# Minibinder interface review: NasT

The target is the response regulator NasT from Vibrio cincinnatiensis.

Target sequence: MALLSTSLSIIVCCDNVHDQAVLSTKLAPHYDQILVCQLGQLPTLLEKEPTAQVLVSWRQFCAELRAVVDLCRIQQRSLLILLQKMQEADIQRLPESYDFVLLPFDSVLELKPWLDYARRIREKQSKVDKELEQLTEQLQERKWVEKAKGLLMRFHGLDEEKAYRLLRSSAMQSSLSISQVAKNVIHLLDAN

Starting binder sequence: MSDDDERRAAELAALRRALEFPLINLRRIARNSRGLSREDREELIEELADLGREAVREYRRRHR

All structures and binding outcomes here are computational estimates, and none has been measured.

## The binder's helices and connecting loop

Round 1 gives the binder tryptophan in place of Arg27, isoleucine in place of Leu51 and leucine in place of Arg62. Arg27 has no stable contact, Leu51 rests on target Pro113, Trp114 and Tyr117, and Arg62 engages target Ser107, Val108 and Glu110. Predicted affinity is much lower, so the starting design remains the baseline. Ile51 keeps the same partners, but Trp27 and Leu62 find none. Losing the Arg62 salt bridge to Glu110 may contribute, as may the loss of backbone hydrogen bonds made by binder Asn25 and Arg28.

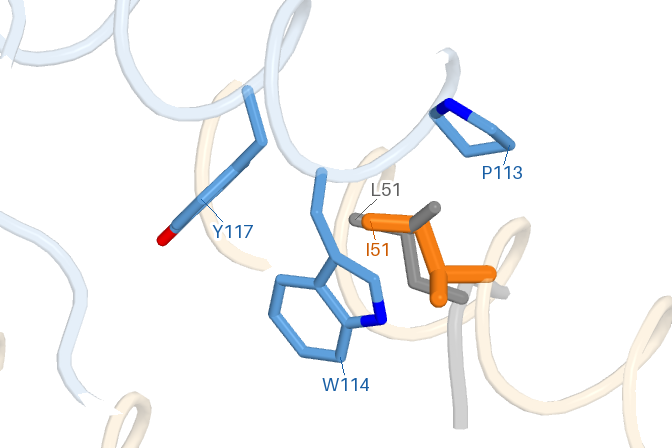
Isoleucine in place of Leu51 beside Pro113, Trp114 and Tyr117, with the old side chain gray, the new one orange and target residues blue. In every panel, a dashed line is a polar contact in that particular model; the text follows the consensus of the predictions, so the two can differ.

Round 2 puts leucine in place of Ile29, which touches target Tyr98, and glutamine in place of Tyr59, which touches target Val108. The pair is predicted to be tolerated, and the baseline stays. Leu29 still meets Tyr98, while Gln59 only grazes target Asp106 and Val108, suggesting that the ring at 59 is dispensable here.

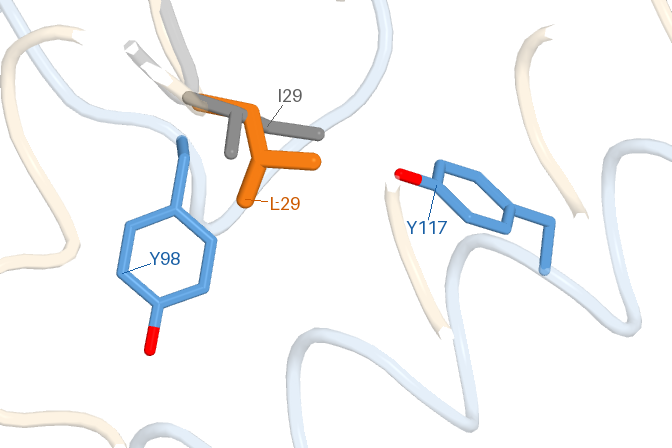
Leucine in place of Ile29, near target Tyr98 and Tyr117.

Round 3 tries asparagine in place of Arg28 and tyrosine in place of Leu36. Arg28 hydrogen-bonds to the target backbone at Ile91, Pro95 and Ser97 and lies against Phe100; Leu36 contacts target Tyr98 and Lys124. The result is computed to be strongly unfavorable. Asn28 bonds only to the Phe100 backbone, probably lacking arginine's reach. Tyr36 bonds to target Asp99 but leaves Tyr98, as do binder Ile29 and Ser33.

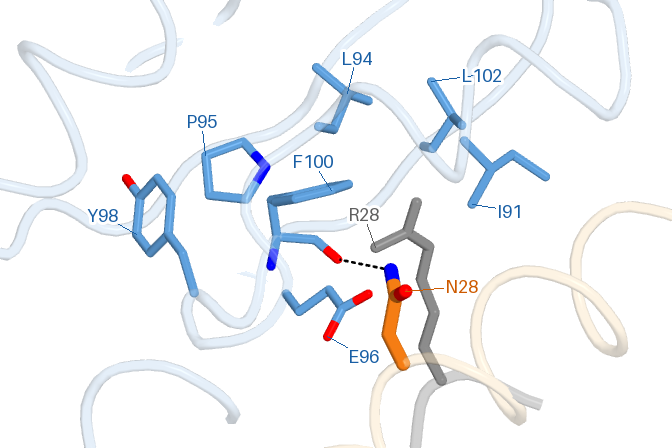
Asparagine in place of Arg28, with target Ile91, Pro95 and Phe100.

Round 4 places lysine in place of Leu36 and histidine in place of Tyr59, changing the partners of target Tyr98, Lys124 and Val108. These edits are predicted to be severely damaging. The binder has no reliably modelled position, so new contacts cannot be read. Repulsion between Lys36 and target Lys124 is one possible cause.

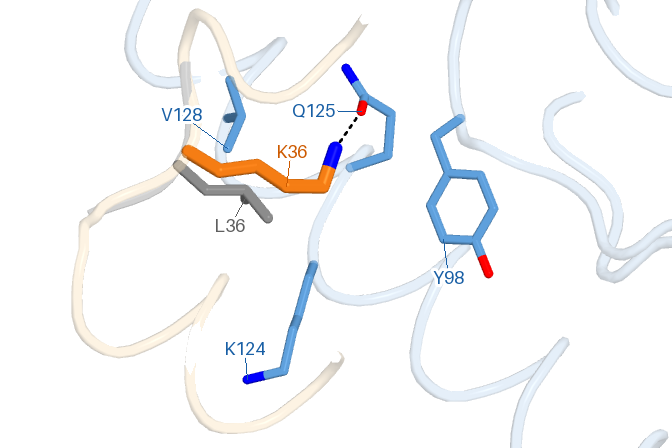
Lysine in place of Leu36, with target Tyr98, Lys124 and Val128.

## The target strand and Tyr98

Round 5 introduces glutamine in place of Asn25, tyrosine in place of Asn32 and alanine in place of Glu54. Asn25 bonds to the target's Leu102 backbone, Asn32 touches target Glu96 and Ser97, and Glu54 has no lasting partner. Predicted affinity is higher, and this design becomes the baseline. Gln25 bonds to the target's Phe100 backbone and touches Val101, Tyr32 adds Tyr98 to the old contacts, and Ala54 makes none. The ring may cover the target loop better, though no edit is isolated.

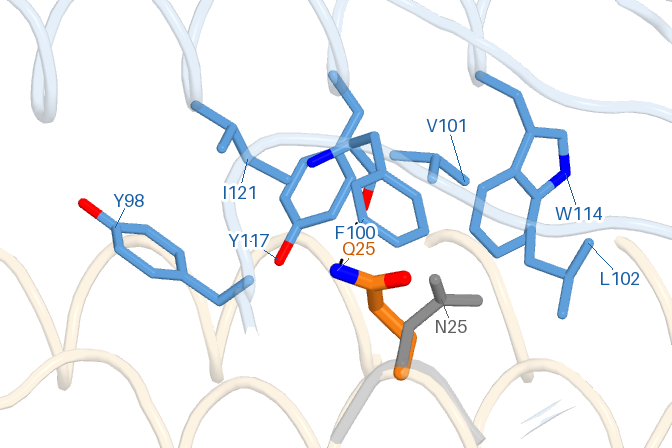
Glutamine in place of Asn25, beside target Phe100, Val101 and Leu102.

Round 6 has asparagine in place of Gln25, arginine in place of Ala30 and arginine in place of Gly35. Gln25 holds target Phe100 and Val101, Ala30 has no partner, and Gly35 brushes target Val128. Predicted affinity is essentially unchanged, and the baseline stands. Asn25 regains the Leu102 bond, Arg30 stays unengaged, and Arg35 reaches target Val128 and Leu132. Either amide at 25 seems able to pair with the strand.

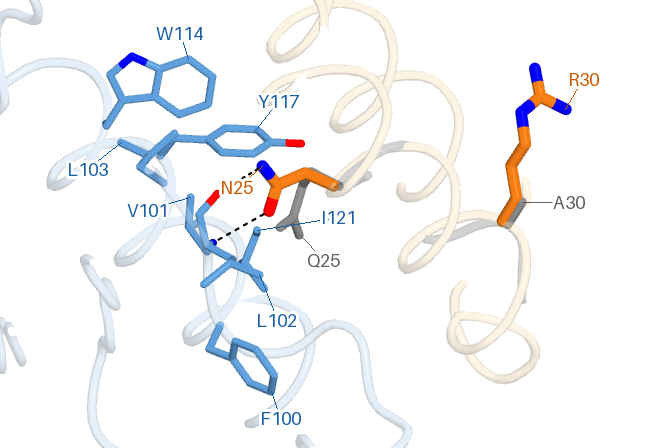
Asparagine in place of Gln25 and arginine in place of Ala30, with target Phe100, Val101 and Leu102.

Round 7 combines arginine in place of Ala14, which has no target contact, with asparagine in place of Gln25, the partner of target Phe100 and Val101. The combination is computed to be unfavorable. Arg14 finds no partner and Asn25 bonds to Leu102. Binder Arg28 shifts its hydrogen bonds, while Ile29 loses target Tyr98 and Tyr32 loses target Glu96, so a looser fit along this loop may be responsible.

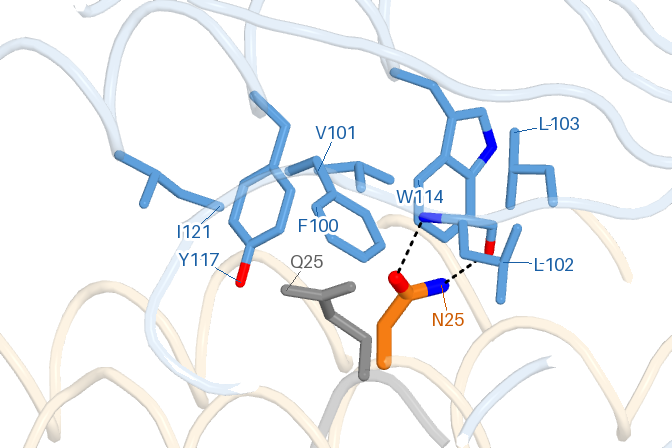
Asparagine in place of Gln25, alongside target Phe100, Leu102 and Leu103.

Round 8 uses arginine in place of Glu20, valine in place of Ile29 and arginine in place of Gly35. Glu20 is free of the target, Ile29 meets target Tyr98, and Gly35 skims Val128. Predicted affinity is lower. Arg20 just reaches target Ile91, Arg35 touches Leu132, and Val29 retains Tyr98. The smaller valine may cover that ring less fully, but the contacts give no clear explanation.

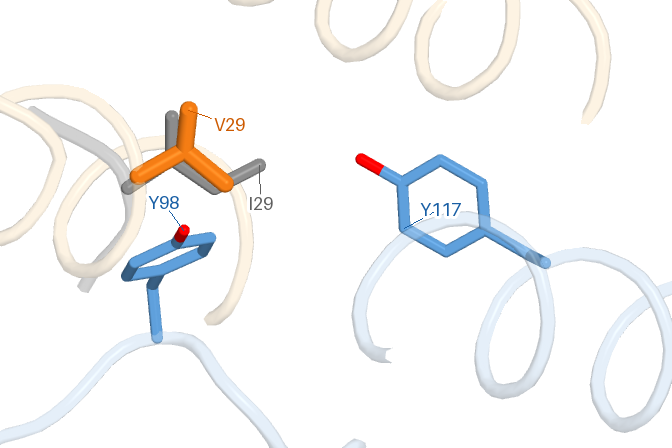
Valine in place of Ile29, near target Tyr98 and Tyr117.

Round 9 brings together arginine in place of the unengaged Ala14, asparagine in place of Gln25 and valine in place of Ile29. Gln25 contacts target Phe100 and Val101, and Ile29 contacts Tyr98. The set is predicted to be damaging. Arg14 remains free, Asn25 bonds to Leu102, and Val29 only brushes target Tyr98 and Tyr117, consistent with too little hydrophobic bulk.

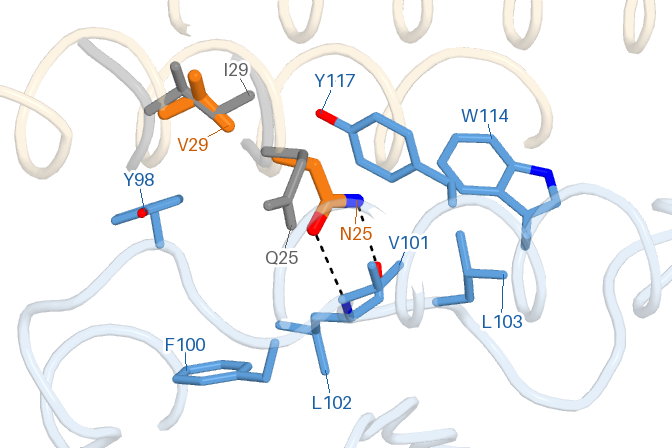
Asparagine in place of Gln25 and valine in place of Ile29, with target Tyr98, Leu102 and Tyr117.

Round 10 tests asparagine in place of Gln25, asparagine in place of Tyr32 and phenylalanine in place of Tyr59. In the baseline, Gln25 engages target Phe100 and Val101, Tyr32 spans Glu96 to Tyr98, and Tyr59 hydrogen-bonds to Asp106. Predicted affinity comes out lower. Asn25 bonds to Leu102, Asn32 touches only Ser97, and Phe59, lacking a hydroxyl, rests on Val108. Reduced loop coverage or the missing Asp106 bond could explain the loss.

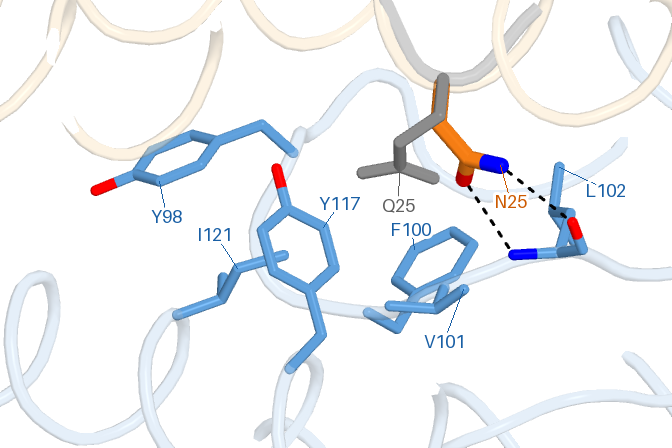
Asparagine in place of Gln25, with target Tyr98, Phe100 and Leu102.

Round 11 pairs asparagine in place of Gln25, which contacts target Phe100 and Val101, with leucine in place of Ala55, which grazes target Leu109. This is predicted to be tolerated, leaving the baseline as it is. Asn25 bonds to Leu102, and Leu55 settles against target Leu109 and Trp114. There appears to be room for a larger hydrophobic residue, without a net benefit.

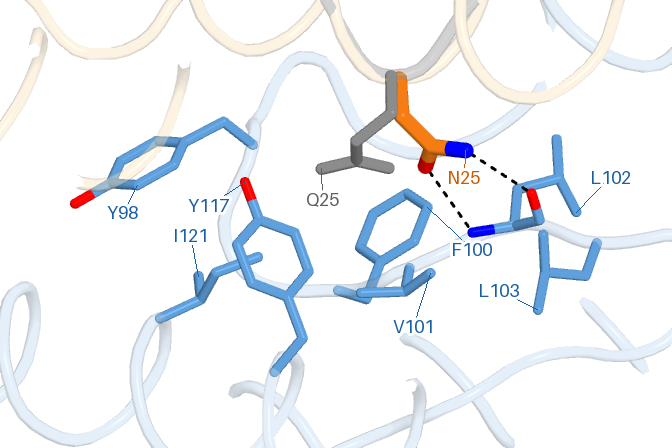
Asparagine in place of Gln25, next to target Val101, Leu102 and Leu103.

## The target's Pro95 loop and Trp114 helix

Round 12 sets proline in place of Arg28, glutamine in place of Leu36 and lysine in place of Glu43. Arg28 bonds to the target backbone at Pro95 and Ser97 and lies against Tyr98 and Phe100. Leu36 touches target Tyr98 and Lys124, and Glu43 forms a salt bridge with that lysine. Predicted affinity is far lower, and the model cannot place the binder reliably. Proline may disrupt the first helix, glutamine removes a hydrophobic contact, and Lys43 would face a like charge.

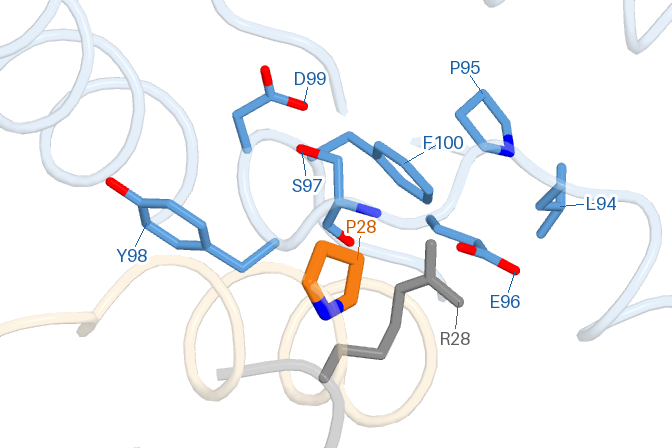
Proline in place of Arg28, laid onto the baseline pose beside target Pro95, Ser97 and Phe100.

Round 13 tries tyrosine in place of Arg17, isoleucine in place of Arg28 and asparagine in place of Leu36. Arg17 touches target Pro104, Arg28 bonds to the Pro95 loop, and Leu36 meets Tyr98 and Lys124. The edits are computed to be highly unfavorable. The binder shifts, with Tyr17 reaching target Leu109 and Glu110 and Asn36 keeping only Tyr98. Ile28 contacts target Tyr98, Phe100 and Leu102, but its side chain cannot hydrogen-bond, which may matter here.

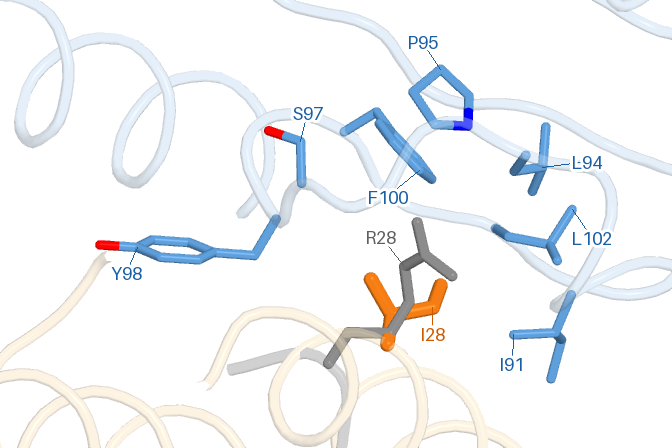
Isoleucine in place of Arg28, with target Pro95, Tyr98, Phe100 and Leu102.

Round 14 introduces histidine in place of Arg28, histidine in place of Leu51 and arginine in place of Glu58. Arg28 holds the target's Pro95 loop, Leu51 lies on Pro113, Trp114 and Tyr117, and Glu58 sits near the like-charged Glu110. Predicted affinity is much lower. His28 keeps the Ser97 bond but loses Pro95, His51 loses Tyr117, and Arg58 only grazes Val108 and Glu110. Shorter reach at 28 and polarity at 51 are both plausible costs.

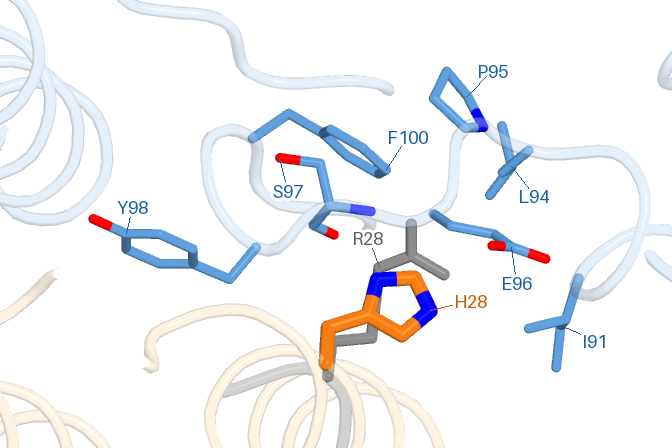
Histidine in place of Arg28, beside target Pro95, Ser97, Tyr98 and Phe100.

Round 15 gives the binder lysine in place of Arg17, tyrosine in place of Phe21 and phenylalanine in place of Leu51. Arg17 touches target Pro104, Phe21 contacts Met86, Leu103 and Pro104, and Leu51 sits against Pro113, Trp114 and Tyr117. The set is predicted to be very damaging. Lys17 only brushes target Asp106, Tyr21 bonds to it amid hydrophobic neighbors, and Phe51 keeps leucine's partners. The contacts do not explain so large a loss, though shape may matter at 51.

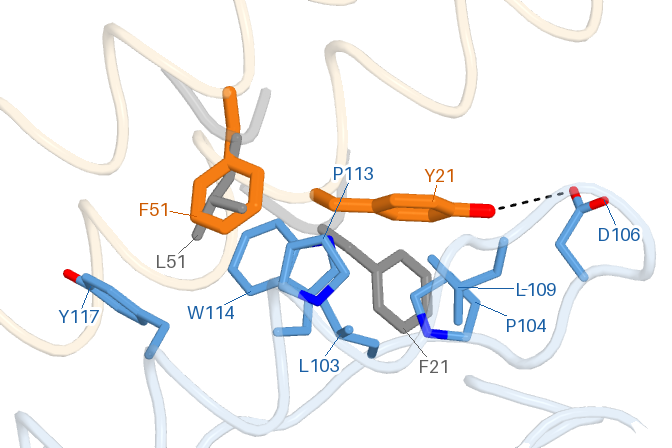
Tyrosine in place of Phe21 and phenylalanine in place of Leu51, with target Leu103, Asp106, Trp114 and Tyr117.

## Along the binder's first helix

Round 16 combines arginine in place of Ala14, which is clear of the target, with valine in place of Ile29, which touches target Tyr98. The pair is computed to be unfavorable. Arg14 gains nothing and Val29 still contacts Tyr98. The outcome matches round 9 with Gln25 retained, pointing to one or both of these edits as the cause.

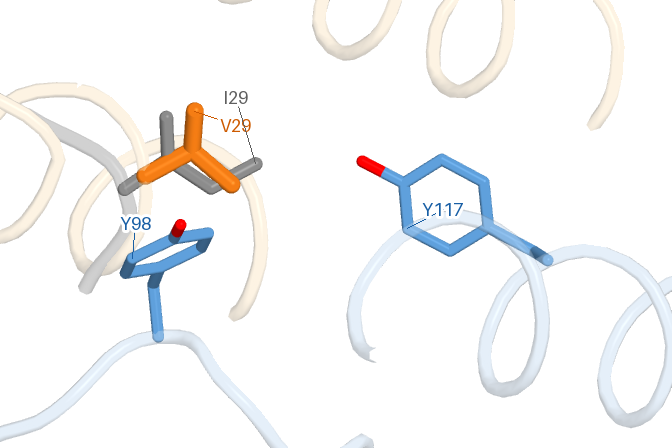
Valine in place of Ile29, shown with target Tyr98 and Tyr117.

Round 17 puts valine in place of Pro22, which touches target Trp114, and asparagine in place of Gln25, which engages Phe100 and Val101. The edits are predicted to be advantageous and form the new baseline. Val22 has no stable contact, and Asn25 bonds to Leu102. Binder Ile24 gains target Met86 and Leu102, Arg28 trades its Pro95 bond for Phe100, and Ile29 and Tyr32 leave Tyr98. Earlier returns to Asn25 bring no gain, so removing a mid-helix proline may be what helps, perhaps by letting the helix seat better.

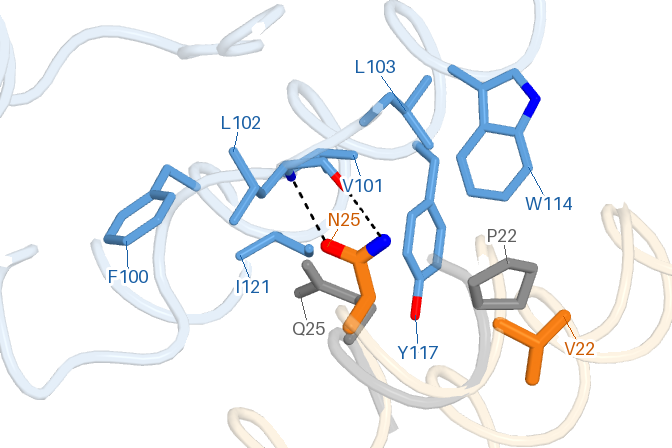
Valine in place of Pro22 and asparagine in place of Gln25, with target Phe100, Leu102 and Trp114.

Round 18 has arginine in place of Glu6, arginine in place of Ala14 and glutamate in place of Arg38, all positions without stable target contacts. Predicted affinity is about the same, so the baseline holds. Arg6 and Glu38 stay free. Arg14 forms a salt bridge with target Asp106 while binder Arg17 loses its own, probably an even exchange.

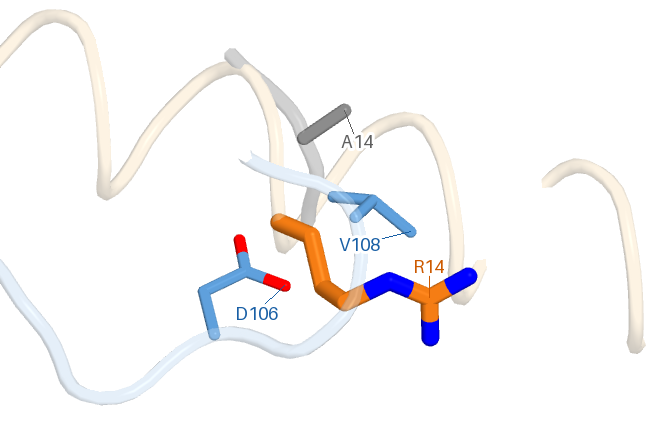
Arginine in place of Ala14 near target Asp106 and Val108, with the old binder laid onto the new pose.

## What the NasT surface asks of a binder

The best design comes from round 17, with a confidently modelled interface and much higher predicted affinity than the start. It carries Val22, Tyr32 and Ala54, with position 25 back to asparagine.

Final binder sequence: MSDDDERRAAELAALRRALEFVLINLRRIARYSRGLSREDREELIEELADLGRAAVREYRRRHR

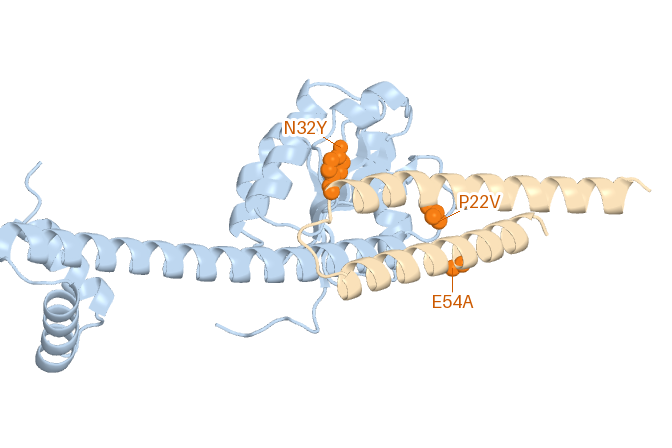
The final complex, with the target pale blue, the binder pale orange and side chains that differ from the start as orange spheres.

The predictions favor a hydrophobic center: binder Phe21 against target Leu103, Pro104, Leu109 and Trp114, and binder Leu44, Leu48 and Leu51 along the helix bearing Trp114 and Tyr117. Along the target's strand and preceding loop, they favor an amide at binder 25 and arginine at 28 for backbone hydrogen bonds, isoleucine or leucine at 29, and tyrosine at 32. Binder Leu36 covers target Tyr98 and Lys124. At the rim, binder Asp40, Glu43 and Glu47 complement target Arg120 and Lys124, while binder Arg17 and Arg27 pair with Asp106 and Glu88.

The predictions argue against replacing Arg28, Leu36 or Leu51, since every variant doing so has much lower computed affinity, and more mildly against valine at 29 and proline at 22. Each of these edits comes with others, so individual effects remain inferences. Extra contacts at 14, 35 and 55 bring no predicted gain in the combinations tried.